Interviewer: The target is a YcfL family protein from Shewanella.

Target sequence: MRKLFFILLVGLFLGGCSTNTAGILASSTGDLKIDSPAFAQKVKVDQLKMRGKSGSLEGVATVISKISTDQHLQYKFTWYDGTGFTVDDETQGWQPLTIHGKESKQVRSVAPGTNALWFEFYVREAHSN

Starting binder sequence: QSARSFYQLAAGMSLEERLLRAIDFIERWIEDYVRENGPNVDEEFLARMKRRFEELKEAYERRERERQQ

Predicted complex (target, then binder):
Amino acid sequence: MRKLFFILLVGLFLGGCSTNTAGILASSTGDLKIDSPAFAQKVKVDQLKMRGKSGSLEGVATVISKISTDQHLQYKFTWYDGTGFTVDDETQGWQPLTIHGKESKQVRSVAPGTNALWFEFYVREAHSN
Amino acid sequence: QSARSFYQLAAGMSLEERLLRAIDFIERWIEDYVRENGPNVDEEFLARMKRRFEELKEAYERRERERQQ
Repeated sequence: MRKLFFILLVGLFLGGCSTNTAGILASSTGDLKIDSPAFAQKVKVDQLKMRGKSGSLEGVATVISKISTDQHLQYKFTWYDGTGFTVDDETQGWQPLTIHGKESKQVRSVAPGTNALWFEFYVREAHSN
Repeated sequence: QSARSFYQLAAGMSLEERLLRAIDFIERWIEDYVRENGPNVDEEFLARMKRRFEELKEAYERRERERQQ
């Protein structure tokens, strides 16, 4: 009785989010957060790179498919300024990325404005939002 | 302010922890930029990056002072 009740409560907590949260968060500072081990078996994100280009910053992320079939993903760059706030986050949208089996693709973002210093990159399975 | 920030949803770190790691990253990035470009460094860009880096350090220190009060 108690173990069955506990299992139901644990199951409820695990199912508390109705949205798909499968994704990988990476930071240009080297941090990586995986919120789904299942997704991490399908997709890898290489070390992020940041370059000075024509007086601006450019972020580069390399997304690698670990499986043999096509995947429809979406990704987003988020840039941060010297006060720790996001730069133009309200105008940045999710971008589609179709990746073929075992393919490696680079995606890029030019930093918005002159205040951005570093970025984070999130990639997830595509879904209607 | 519409949807929750992706940053807030995904981060297991506090903003202060992330700022501290960003400080370390930007310091090293600036050093590498200067080393890799030598006499060809874009001085205006470098000055702007250094100024933004100082702002980042001050923002971190300000948050630490507020947290300890």

Designer: All structures and binding outcomes here are computational estimates, and none has been measured.

Interviewer: What does Q1→N/Y7→W do in the binder's N-terminal loop?

Designer: It is predicted to weaken binding, so the starting sequence remains the working design. Y7 rests against target E120, which the bulkier tryptophan only grazes. Position 1 has no lasting contact either way.

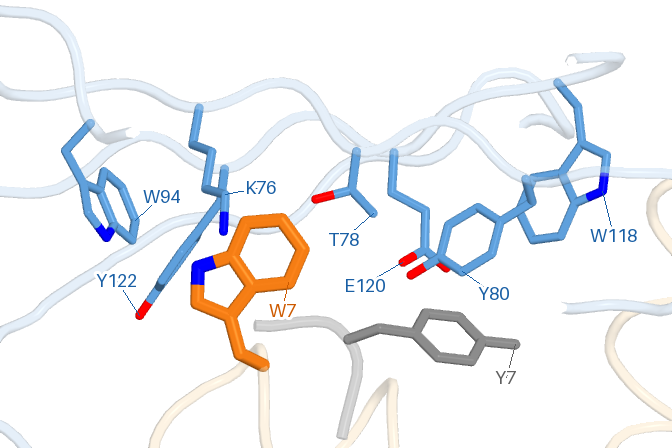
Binder Y7→W near target W94, E120 and Y122, with the old side chain gray, the new one orange and target residues blue. Only one of the repeated predictions is pictured each time, with dashes for its possible hydrogen bonds; the text counts only contacts that most of the models share.

Interviewer: What about F6→D in that loop with F45→V/R63→I in helix 2?

Designer: Predicted binding weakens sharply, and we drop them. No reliable placement emerges. Before, F6 lay against target W94 and Y122, F45 covered target G52, G55, S56 and L57, and R63 hydrogen-bonded to the target's T83 backbone. Losing either ring could matter, but the effects aren't separable.

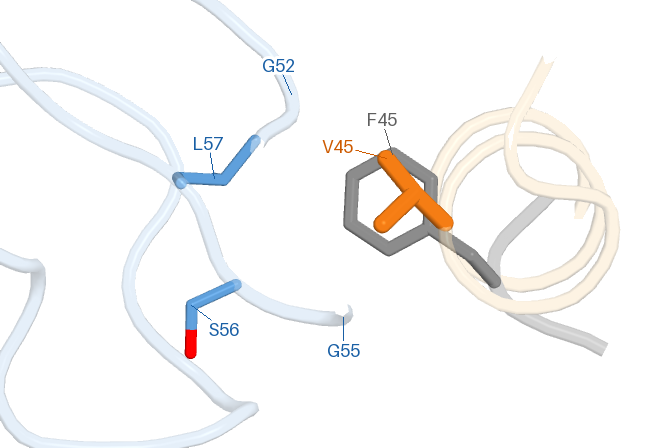
Binder F45→V beside target G52, G55, S56 and L57.

Interviewer: And R21→H in helix 1?

Designer: That is predicted to weaken binding and isn't kept. Arginine forms a salt bridge with target D31. Histidine, shorter and mostly neutral, hardly reaches it, and the binder shifts. This suggests a need for a long, positive side chain.

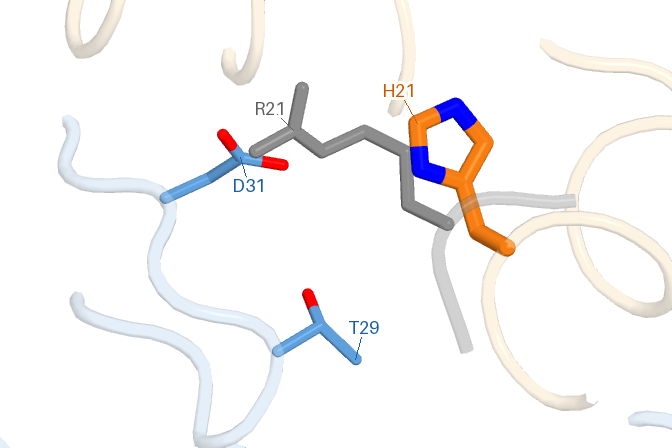
Binder R21→H near target T29 and D31.

Interviewer: How does R48→S/E55→Q in helix 2 fare?

Designer: It is predicted to strengthen binding and becomes the working design. The contacts don't explain why: position 48 loses its hydrogen bond to the target's G55 backbone, and position 55 its faint touch on target G82.

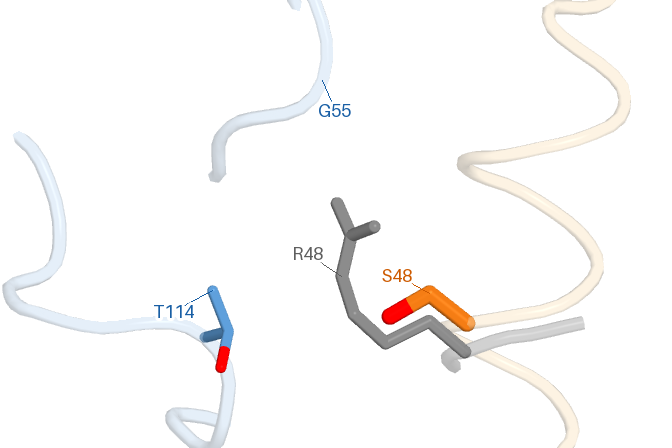
Binder R48→S near target G55 and T114.

Interviewer: Back in the loop, what does F6→P do?

Designer: The expected result is much weaker binding, so F6 stays. Its ring now sits against target T21, whereas the proline variant has no dependable pose. Proline removes the ring and restricts the backbone, and either could be responsible.

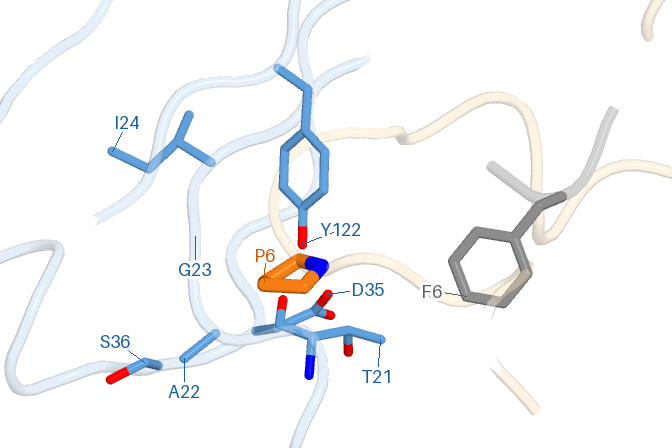
Binder F6→P, laid onto the earlier pose, near target T21, A22 and Y122.

Interviewer: And S5→A/Y7→L in the same loop?

Designer: Binding is predicted to weaken, and we leave both behind. Position 7 trades target L25 and Y122 for W94, while position 5 loses its light contact with target Y80 and E120. The loop appears to settle differently, though neither mutation can be singled out.

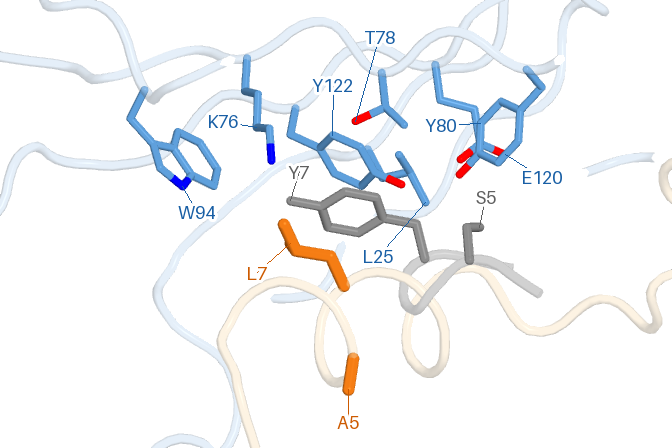
Binder S5→A/Y7→L near target L25, Y80, W94 and Y122.

Interviewer: What happens with A11→E in the loop, R18→K in helix 1 and D42→L in helix 2?

Designer: They are predicted to weaken binding greatly and are discarded. No convincing pose remains. The original residues only brush the target, A11 at K33, R18 at Y80 and W118, and D42 at G55, so their contacts offer little explanation.

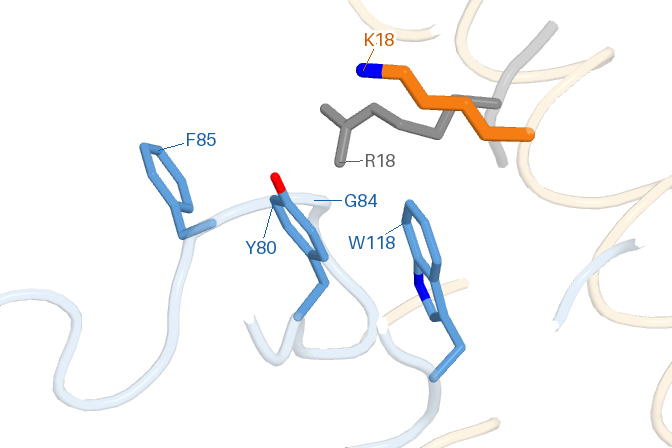
Binder R18→K, laid onto the earlier pose, near target Y80, F85 and W118.

Interviewer: What about R21→K/A59→T, one in each helix?

Designer: The prediction is stronger binding, and both join the working design. Lysine preserves the salt bridge to target D31. Threonine still leans on target T83 and adds a hydrogen bond to the target's G82 backbone, something alanine's side chain cannot offer. That is a plausible source of the gain, though it isn't isolated.

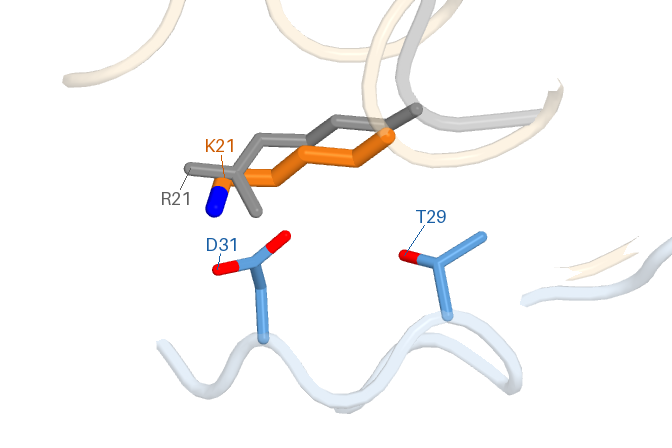
Binder R21→K beside target T29 and D31.

Interviewer: And A11→F in the loop with S48→R/R52→N in helix 2?

Designer: These are predicted to strengthen binding, and we carry them forward. Phenylalanine settles against target K33, which alanine scarcely reached. The restored R48 hydrogen-bonds to the target backbone at G55 and T114. N52 gives up a bond to target A116 but retains the one to T114 and its packing on N115 and L117. Any of these mutations may contribute.

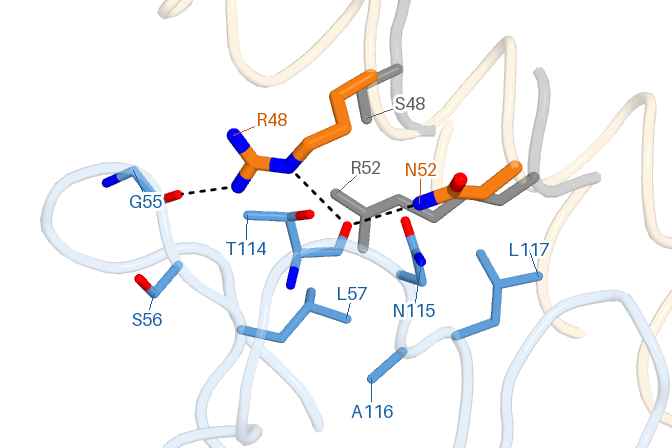
Binder S48→R/R52→N near target G55, T114, N115 and L117.

Interviewer: What does I26→Y/F45→Q do across the helices?

Designer: Predicted binding falls steeply, so neither stays. Tyrosine adds contact with target M50 and a hydrogen bond to the target's L117 backbone. But glutamine keeps only target G52 from the patch F45 covered, and the binder moves. A flat ring probably suits that glycine-rich surface better, although tyrosine's bulk could also disturb the fit.

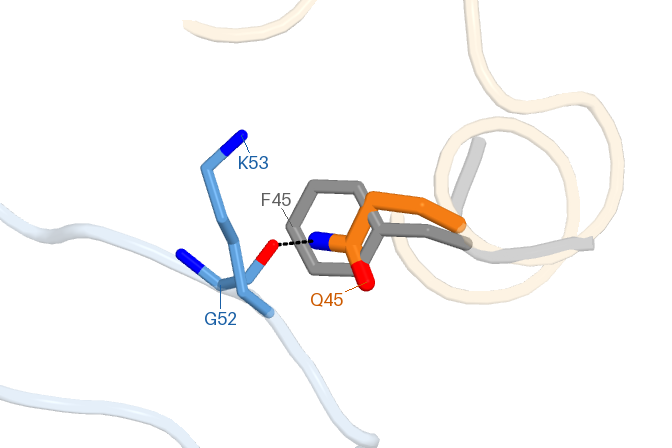
Binder F45→Q near target G52 and K53, with the old binder laid onto the new pose.

Interviewer: How about adding a hydroxyl in the loop and trimming a methyl in helix 2, F11→Y/T59→S?

Designer: Predicted binding is essentially unchanged, and the working design stands. Tyrosine extends to target L25 and D31 and hydrogen-bonds to E120. Serine keeps the bond to target G82 but loses the packing on T83. Gains and losses may cancel.

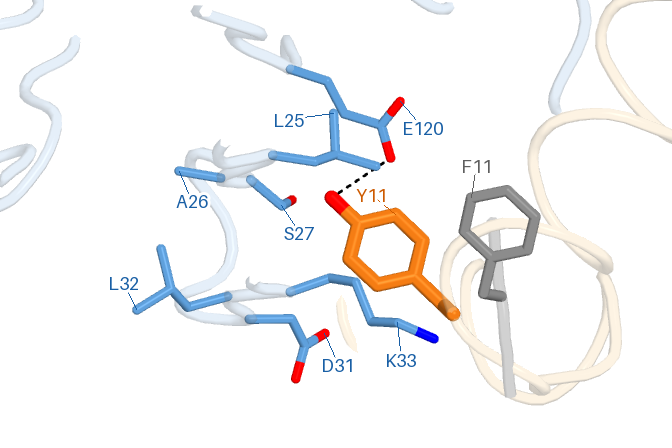
Binder F11→Y among target L25, D31, K33 and E120.

Interviewer: And Q1→W/F6→M in the loop?

Designer: They make little difference to predicted binding and aren't adopted. Tryptophan only skims target F85, where Q1 rested. Neither residue at position 6 holds a steady contact here, so the ring seems dispensable in this design.

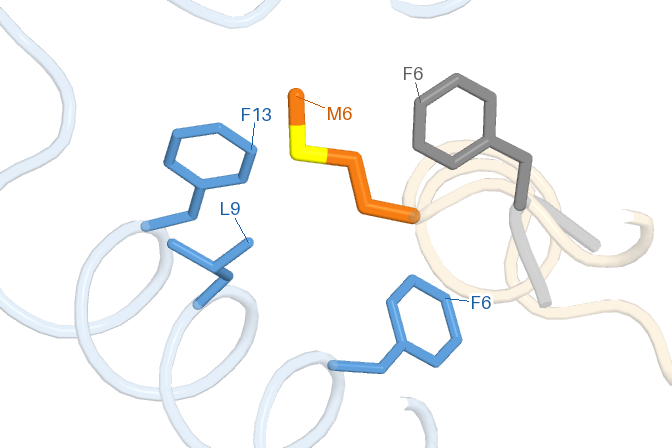
Binder F6→M with the target's own F6, L9 and F13, the old binder laid onto the new pose.

Interviewer: What follows from Q1→I at the tip with M49→Y/L56→Q in helix 2?

Designer: Weaker predicted binding, so we set them aside. Isoleucine loses target F85. Tyrosine keeps methionine's contacts with target L57 and L117 and adds a hydrogen bond to the latter's backbone. Glutamine loses target W118, and nearby binder T59 lets go of target G82 and T83. A polar residue may fit poorly where leucine met an aromatic ring.

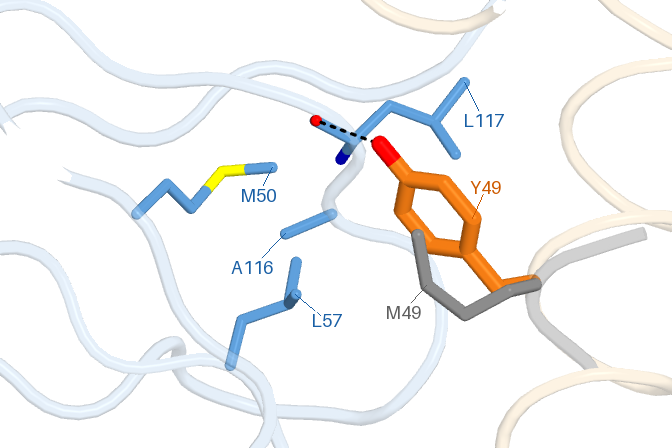
Binder M49→Y near target M50, L57 and L117.

Interviewer: What about Y7→P/Y33→F/F53→M, spanning the loop and both helices?

Designer: Binding is predicted to hold level, and we don't keep them. Proline nestles against target Y80 and G84, where tyrosine barely met Y80, and the loop gains hydrogen bonds to target T86 and D88. Binder positions 33 and 53 remain marginal, near target G52 and L117 respectively.

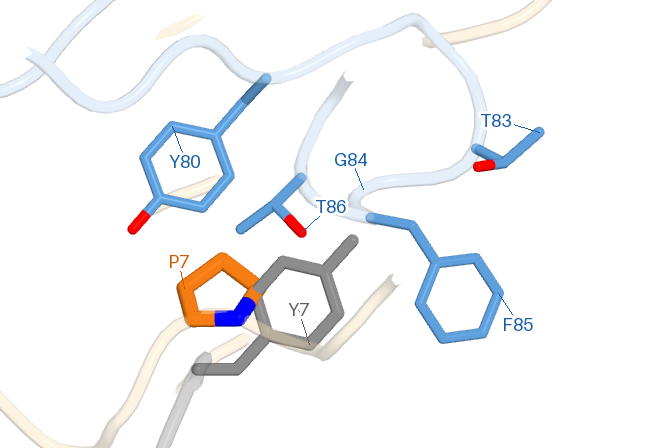
Binder Y7→P near target Y80, G84 and T86.

Interviewer: And Y7→F in the loop with R48→K/L56→Q in helix 2?

Designer: This combination is predicted to weaken binding severely and is dropped. Phenylalanine gains packing on target L25, T78, Y80 and E120, but lysine loses arginine's hydrogen bonds to target G55 and T114. Q56 again loses target W118, and binder T59 its bond to target G82. That repetition casts suspicion on L56→Q without proving it responsible.

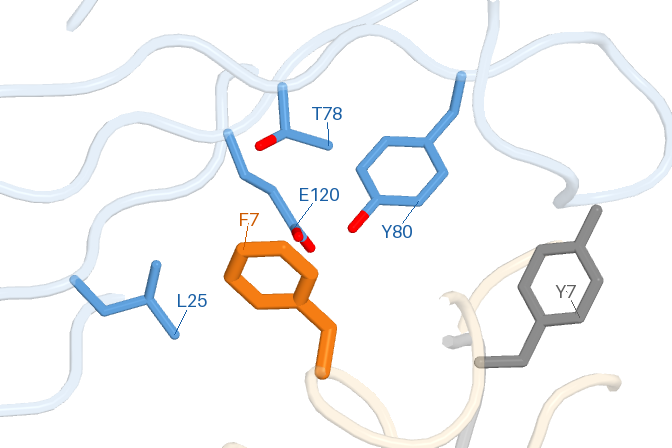
Binder Y7→F near target L25, T78, Y80 and E120, with the old binder laid onto the new pose.

Interviewer: How do F25→Y/I26→H in helix 1 and Q55→R in helix 2 fare?

Designer: Much weaker binding is predicted, so the working design is unchanged. Histidine hydrogen-bonds to the target's L117 backbone, and arginine leaves target G82 and T83 for a bond to N115. Meanwhile, binder positions 25 and 56 lose target W118, and M49 loses target L117. The new polar groups probably disrupt the hydrophobic center.

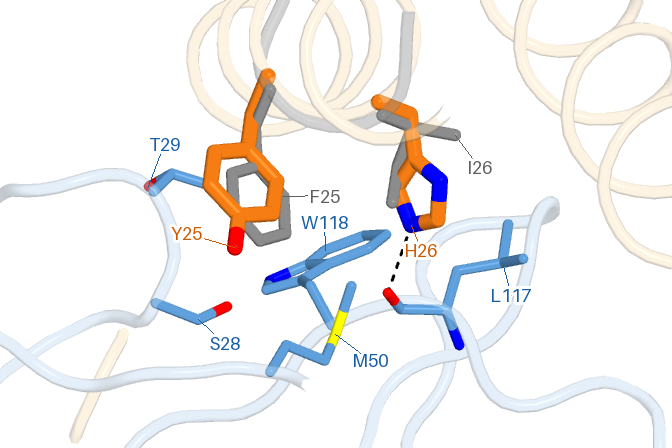
Binder F25→Y/I26→H near target M50, L117 and W118.

Interviewer: What about L15→T/L56→Y, one in each helix?

Designer: They are predicted to weaken binding substantially, and we keep the leucines. The contacts don't readily explain it. Tyrosine retains leucine's partners, reaches target D81 and hydrogen-bonds to target G82 and W118. Position 15 loses just a faint touch on target G84, and binder F11 leaves target K33. Crowding at position 56 is one possibility.

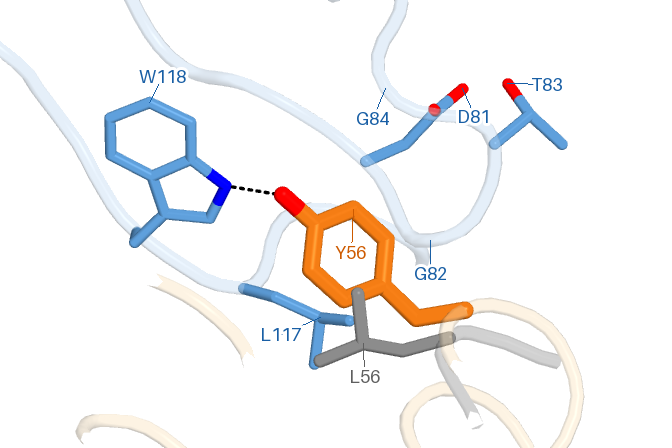
Binder L15→T/L56→Y, showing position 56 near target D81, G82, L117 and W118.

Interviewer: And Y7→L alone in the loop?

Designer: It is predicted to strengthen binding and enters the working design. Where tyrosine only grazed target Y80, leucine packs against Y80 and W118, and its backbone pairs with target G84. Binder S5 pairs likewise with target T86, suggesting that the compact hydrophobic side chain lets the loop lie along the target. The earlier Y7→L came with S5→A in a different background, and either difference could explain the contrast.

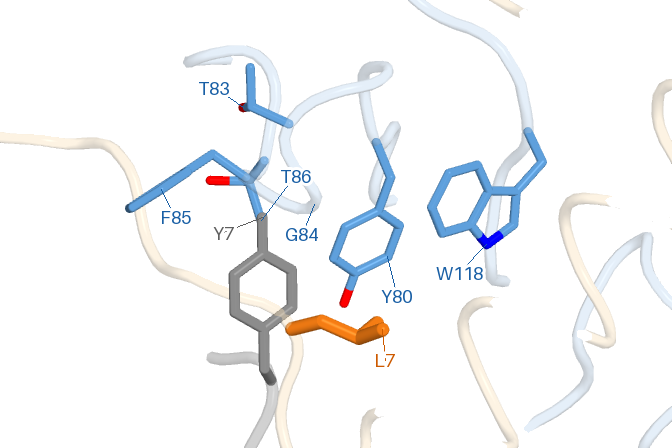
Binder Y7→L near target Y80, G84, T86 and W118.

Interviewer: Which design comes out best overall?

Designer: This one, carrying Y7→L/A11→F/R21→K/R52→N/E55→Q/A59→T. It is predicted to bind far more strongly than the start, with a confidently modelled interface.

Final binder sequence: QSARSFLQLAFGMSLEERLLKAIDFIERWIEDYVRENGPNVDEEFLARMKRNFEQLKETYERRERERQQ

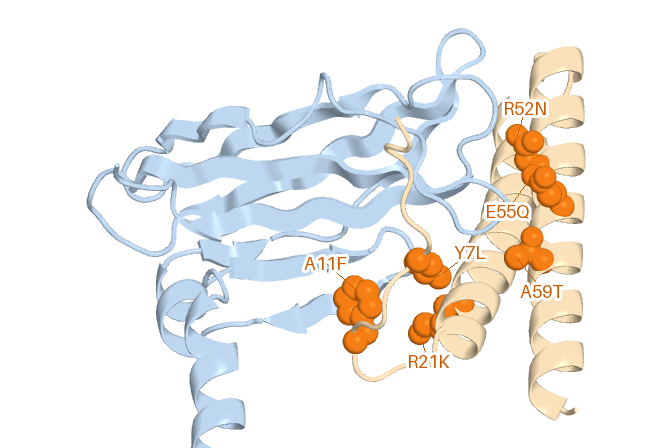
The final complex, with the target pale blue, the binder pale orange and side chains that differ from the start as orange spheres.

Interviewer: So what does this target want from a binder?

Designer: The predictions favor a hydrophobic center: binder F25, I26, W29, F45, M49 and L56 covering target M50, L57, L117, W118 and the G52 to S56 stretch. Around it, they favor a long positive side chain at binder position 21 for target D31, with R18 meeting target E120. Hydrogen-bond donors at binder positions 48, 52 and 59 suit the target backbone at G55, T114 and G82. In the binder's loop, the preference is for leucine at 7 against target Y80 and W118, a ring at 11 against target K33, and backbone pairing with target G84 and T86.

They disfavor histidine at binder position 21 and proline at 6. Shrinking F45, or placing polar or bulkier residues at 25, 26, 49 or 56, also looks risky, though those mutations only appear in combinations. Extra hydrogen bonds in that center repeatedly accompany weaker predicted binding, so preserving its packing looks the better choice.